Interviewer: The target is a BolA family transcriptional regulator from Alphaproteobacteria.

Its sequence: MGKIAAAIKEKLTIAFNPSQLEVRDESHKHAGHAGHAAHAAEHGSSGESHFHVIIRSEKFDGLSRLAKHRAVMEVLDEEMKLIHAFSLDADC

The starting minibinder: QNYRLTYTIRPPKGEPVEIESWPSKDGVWVLILFRDRGYIVFVAKDSEKIFRKDDLEVTFRVN

Backbone model:
Amino acid sequence: MGKIAAAIKEKLTIAFNPSQLEVRDESHKHAGHAGHAAHAAEHGSSGESHFHVIIRSEKFDGLSRLAKHRAVMEVLDEEMKLIHAFSLDADC
Amino acid sequence: QNYRLTYTIRPPKGEPVEIESWPSKDGVWVLILFRDRGYIVFVAKDSEKIFRKDDLEVTFRVN
């Protein structure tokens, strides 16, 4: 059920029309504290706090590594403020 | 926006880490390149955030 994961998938699909998009909820690698579980339980999703995203898009062509990260981050501005950590593998 | 980002890396002689940043209206976005992954964190204005991965610890401060 990942409400945040679904939003990430939707926004990145619209913005970049990617040839490959994978949104991995990696919260299990960092989960284990009741605080995260209590907050997530109120919204019906538990532990959506850590994501790894793999994205391939022609819209990244010609962009530096920094520019690719900034482009994705600007699309996900709201989601990034709701999660603890985000990692990204973005390329053409 | 003219936020100043400072940071402290522990341990100081650990594996290489690259840190880049850019401003936002409410703080600073930080990219941390460590062991073939890019991590993005947000550090709000007038605040501190600690990034930890394996034995790496980076403390960020924004003024």

All structures and outcomes here are computed, with no experimental confirmation.

How does the binder mutant W29H+R37Q fare?

Designer: It is computed to be unfavorable against the starting design, our baseline. On binder strand 3, W29 rests against the target's helical residues M73, D77, M80 and K81. On strand 4, R37 forms a salt bridge with target E26 and hydrogen bonds to H52 and S87. The mutant has no reliable pose, so either the smaller ring or the lost charge could be responsible.

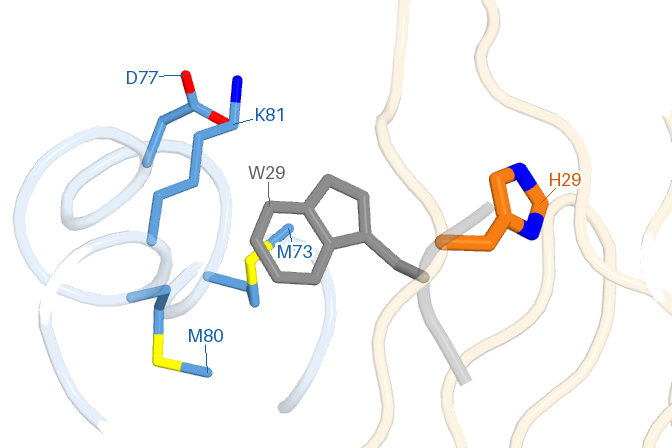
W29H overlaid on the baseline pose near target M73, D77, M80 and K81, with the old side chain gray, the new one orange and target residues blue. Dashes in these pictures mark polar contacts in a single prediction; some don't hold up in repeat predictions, and the text doesn't count them.

Interviewer: What about E18P, in a loop?

Designer: That is computed to be unfavorable, with no dependable placement. Binder E18 only grazes target R65, so contacts explain little, though proline might restrict the loop.

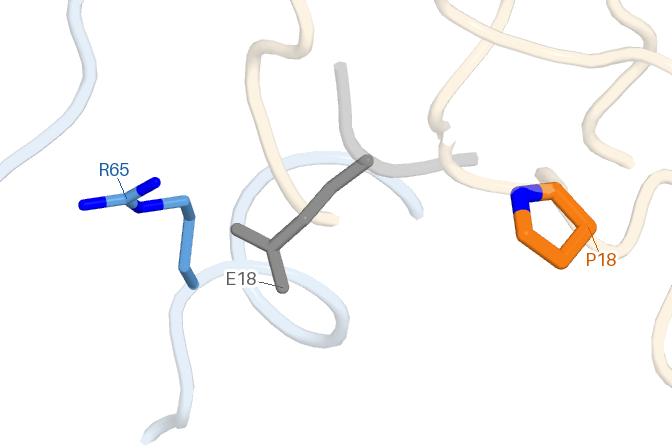
E18P overlaid on the baseline pose beside target R65.

Interviewer: And E18G+W22D?

Designer: The prediction is unfavorable, and the pose is uncertain. W22, on binder strand 2, covers target L66, R70 and M73. Aspartate probably suits that largely nonpolar patch poorly, but its effect cannot be separated from the glycine's.

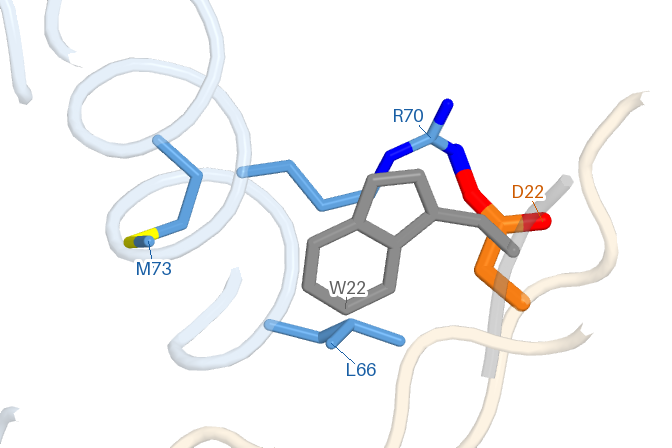
W22D with target L66, R70 and M73.

Interviewer: What does W22V do alone?

Designer: It is computed to be about neutral, and the baseline stays. Valine keeps target M73 but no longer reaches L66 or R70, while binder W29 gains a hydrogen bond to target D77. A smaller nonpolar side chain seems tolerable here.

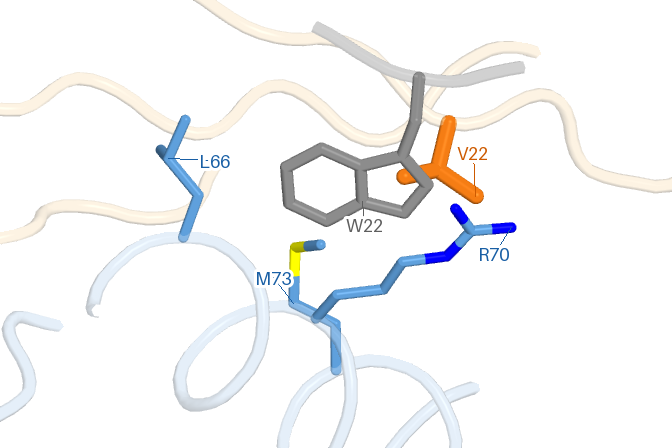
W22V with target L66, R70 and M73.

Interviewer: How about L33V+R37D+F42Y?

Designer: Together they are computed to be unfavorable, without a trustworthy pose. In the baseline, binder L33 meets target R65, and binder F42 meets target K81. Aspartate at 37 would put a negative charge near target E26, a plausible cost that this mutant does not isolate.

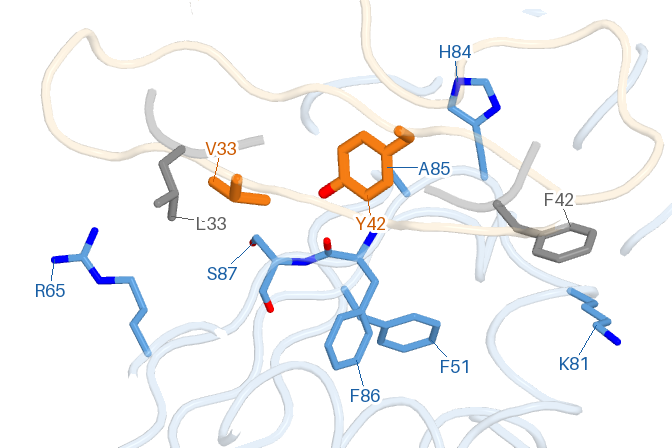
F42Y and L33V overlaid on the baseline pose with target F51, R65, K81, H84, A85, F86 and S87.

Interviewer: What happens with W22Q+W29F+F42E?

Designer: The computed effect is unfavorable, and the binder's position is unresolved. The original aromatic rings line the target's helical surface from L66 to K81. Shrinking one and swapping the others for polar groups may remove too much nonpolar cover.

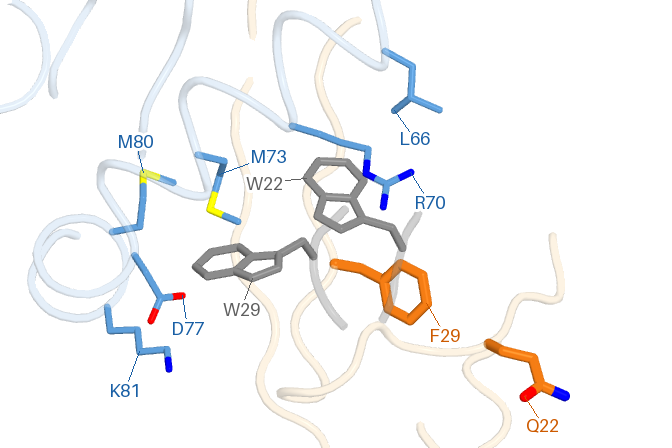
W29F and W22Q overlaid on the baseline pose with target L66, R70, M73, D77, M80 and K81.

Interviewer: And E20A, on strand 2?

Designer: It too is computed to be unfavorable, with no convincing pose. Binder E20 only brushes target L66, so the contacts offer no clear reason.

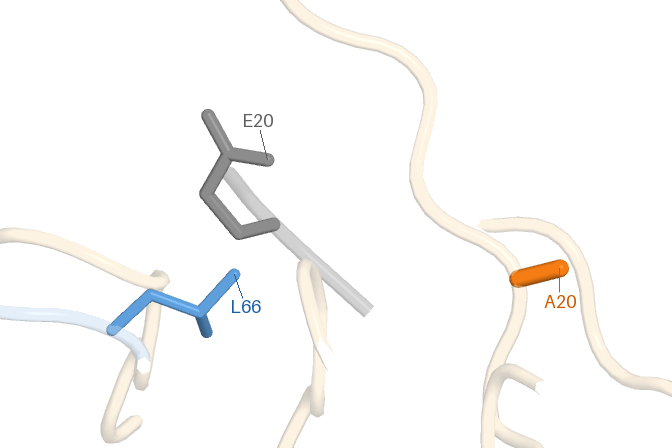
E20A overlaid on the baseline pose beside target L66.

Interviewer: Where does W29M+F42Y land?

Designer: On the unfavorable side of the prediction, again without a settled pose. Flexible methionine may replace the flat ring poorly against target M73 and M80, or the added hydroxyl may fit badly near target K81.

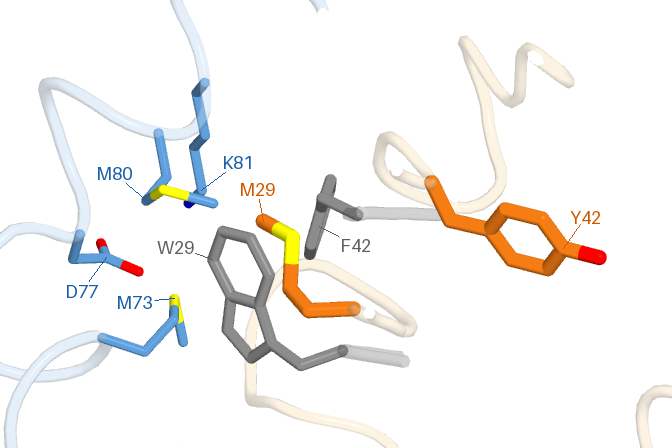
W29M and F42Y overlaid on the baseline pose with target M73, D77, M80 and K81.

Interviewer: What of E18P+L31P?

Designer: The pair is computed to be unfavorable and cannot be placed reliably. Binder L31 sits against target L66 and H69. Proline lacks a backbone NH and could disturb strand 3, but E18P is already unfavorable alone.

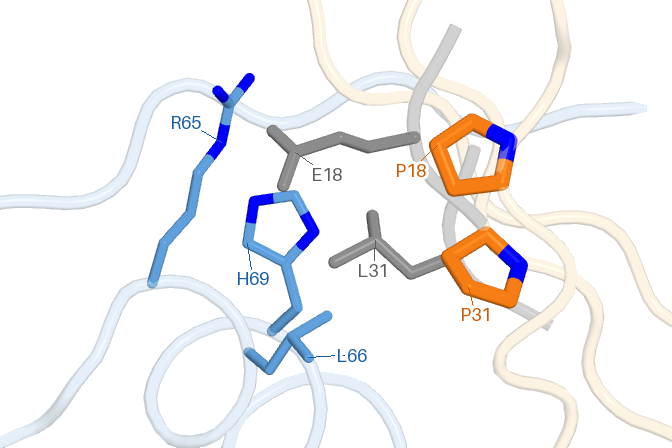
L31P and E18P with target R65, H69 and L66.

Interviewer: How does L33P+I40T compare?

Designer: It is computed to be strongly favorable and becomes the baseline. Binder P33 only skims target R65, where leucine packed. On strand 4, T40 keeps target M73 and the backbone hydrogen bond to F86, but gives up isoleucine's packing on H69, M80 and F86.

Elsewhere, binder W22 gains target H69, and binder W29 loses target K81. Binder R37 trades its hydrogen bonds to target H52 and S87 for packing on S87. These contacts do not readily explain so large a gain. Perhaps the smaller residues let the sheet seat differently, but neither edit can take the credit alone.

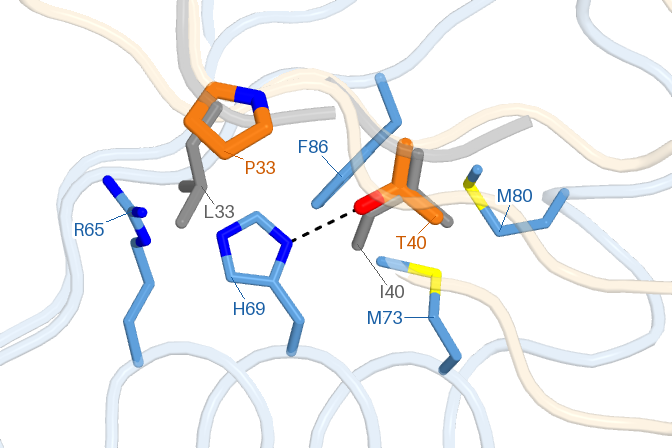
I40T and L33P with target R65, H69, M73, M80 and F86.

Interviewer: From there, what does L31V+R37K do?

Designer: It is computed to be strongly unfavorable, leaving no credible pose. Binder L31 spans target R65, L66 and H69, while binder R37 pairs with target E26 and lies against H52 and S87. The edits keep nonpolar character and charge respectively, so reach or shape probably matters at one or both sites.

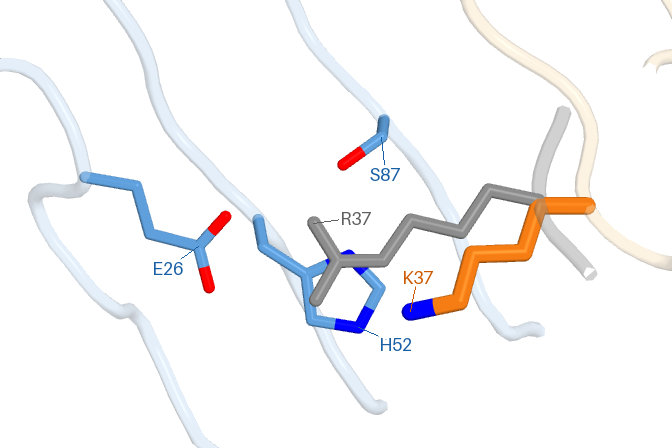
R37K with target E26, H52 and S87.

Interviewer: And L31Q+R37T+T40M?

Designer: The computed outcome is strongly unfavorable. Binder M40 keeps the backbone bond and packs more widely than threonine, on target H69, M73, F86 and L88. However, binder Q31 scarcely meets leucine's former partners, and T37 loses the salt bridge to target E26. Those losses may outweigh the added packing, or the bulk at 40 may itself be a cost.

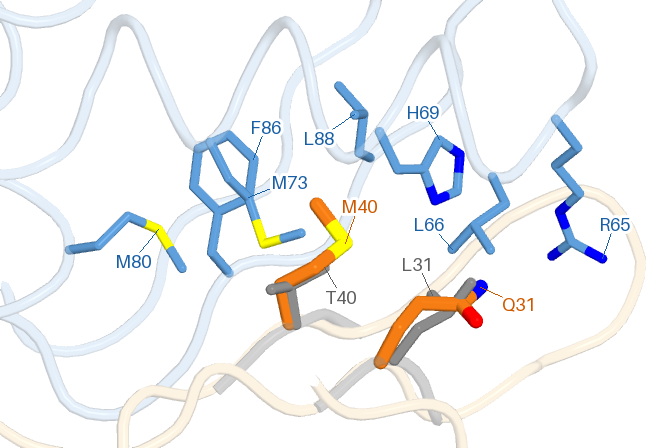
T40M and L31Q with target R65, L66, H69, M73, M80, F86 and L88.

Interviewer: What about K49S, on strand 5?

Designer: That edit is computed to be unfavorable. Binder K49 lies along target H84 and hydrogen bonds to its backbone, whereas serine, presumably too short, holds no lasting contact. Binder V41 and F51 also lose target A85, and binder W22 loses target H69, suggesting that the lysine helps position the sheet.

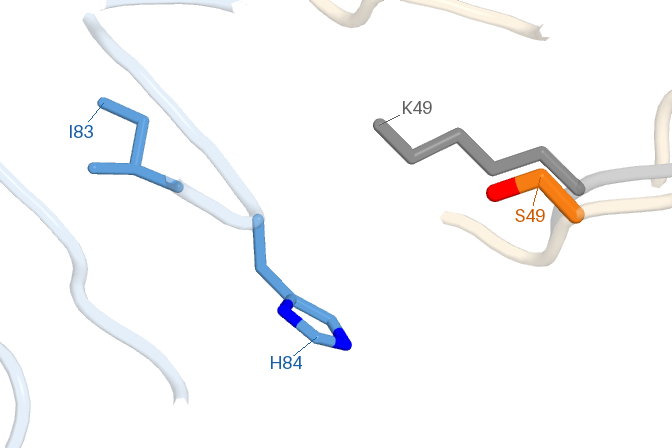
K49S with target I83 and H84.

Interviewer: And K53E, on the same strand?

Designer: It is computed to be favorable and joins the baseline. Lysine hardly reaches target H30, while glutamate hydrogen bonds to it. A carboxylate can accept a bond from a histidine NH, which likely explains the preference.

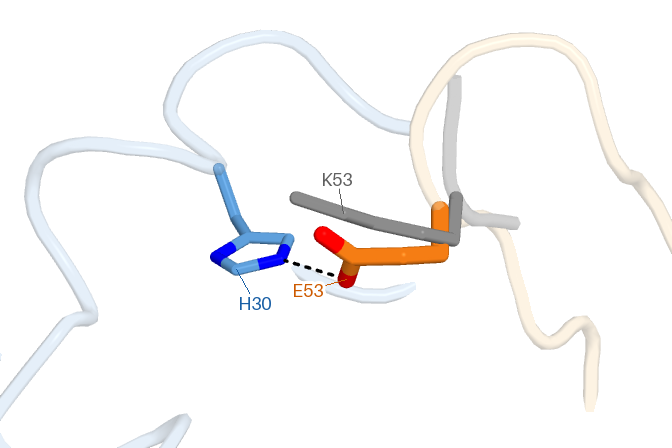
K53E with target H30.

Interviewer: How does R37V fare?

Designer: Unfavorably, by the prediction. Valine loses the salt bridge to target E26 and the packing on H52 and S87, only brushing R65 and S87. Arginine's reach and charge seem worthwhile even near the target's positive R24 and K29.

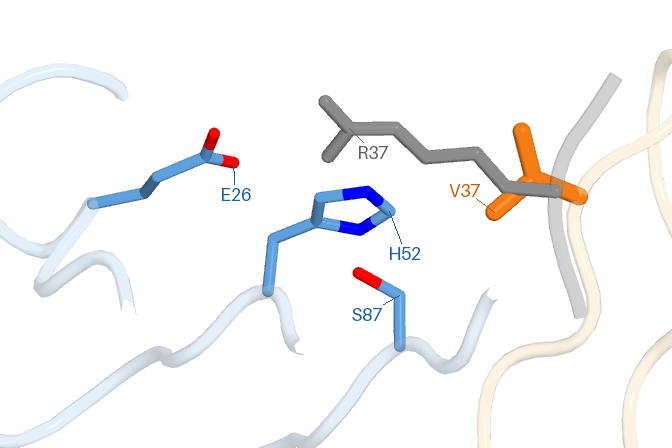
R37V with target E26, H52 and S87.

Interviewer: What comes of W29Y+G38A+D54G?

Designer: The combination is computed to be favorable and is carried forward. Binder Y29 keeps a ring against target M73 and M80 and adds a hydrogen bond to D77. Binder A38 retains the backbone pairing with target L88 but loses glycine's bond to H69. Loop position 54 has no stable target contact before or after.

Packing also appears between binder D26, P33 and F42 and target K81, R65 and M80, respectively, while binder L31 leaves target R65. The tyrosine's bond may help, but no edit is isolated.

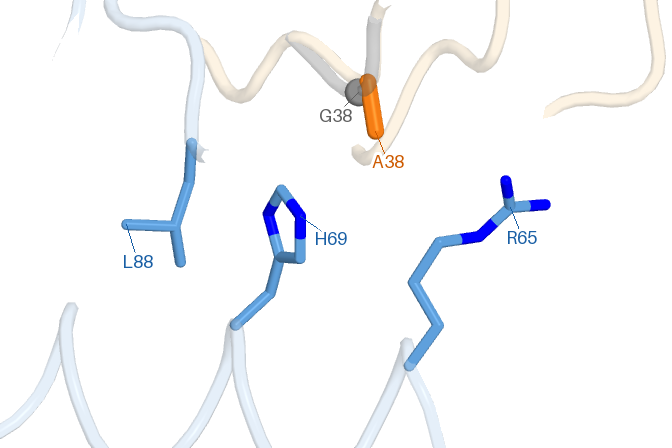
G38A with target R65, H69 and L88.

Interviewer: Which design ranks best overall?

Designer: The one carrying W29Y+L33P+G38A+I40T+K53E+D54G. It is computed to be far more favorable than the start, with a confidently predicted interface.

Its sequence: QNYRLTYTIRPPKGEPVEIESWPSKDGVYVLIPFRDRAYTVFVAKDSEKIFREGDLEVTFRVN

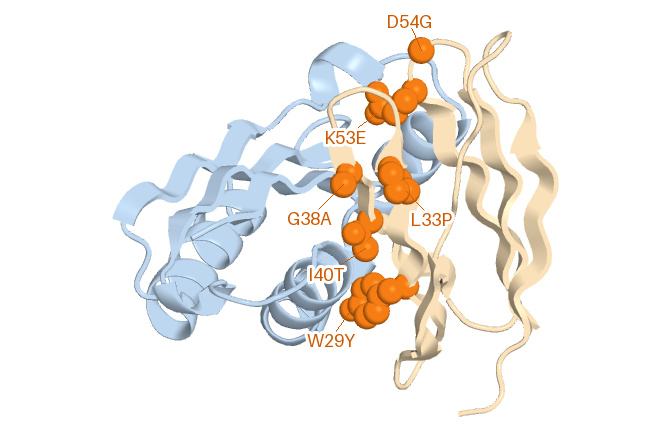
The final complex, with the target pale blue, the binder pale orange and side chains that differ from the start as orange spheres.

Interviewer: What does this target want from a binder?

Designer: The predictions favor a strand whose backbone pairs with target L88 and F86 through binder positions 38 and 40. Beside it, nonpolar or aromatic side chains at binder 22, 29, 31 and 42 cover target L66, H69, M73 and M80, with valine tolerated at 22. Proline at 33 and threonine at 40 are favored as a pair.

Around that core, they favor binder R37 for target E26, K49 for target H84 and E53 for target H30, with binder D26 keeping its salt bridge to target K81. They argue against shortening binder 37 or 49 and against E18P or E20A. Less certainly, since those edits come in combinations, they disfavor polar replacements at 22, 31 and 42.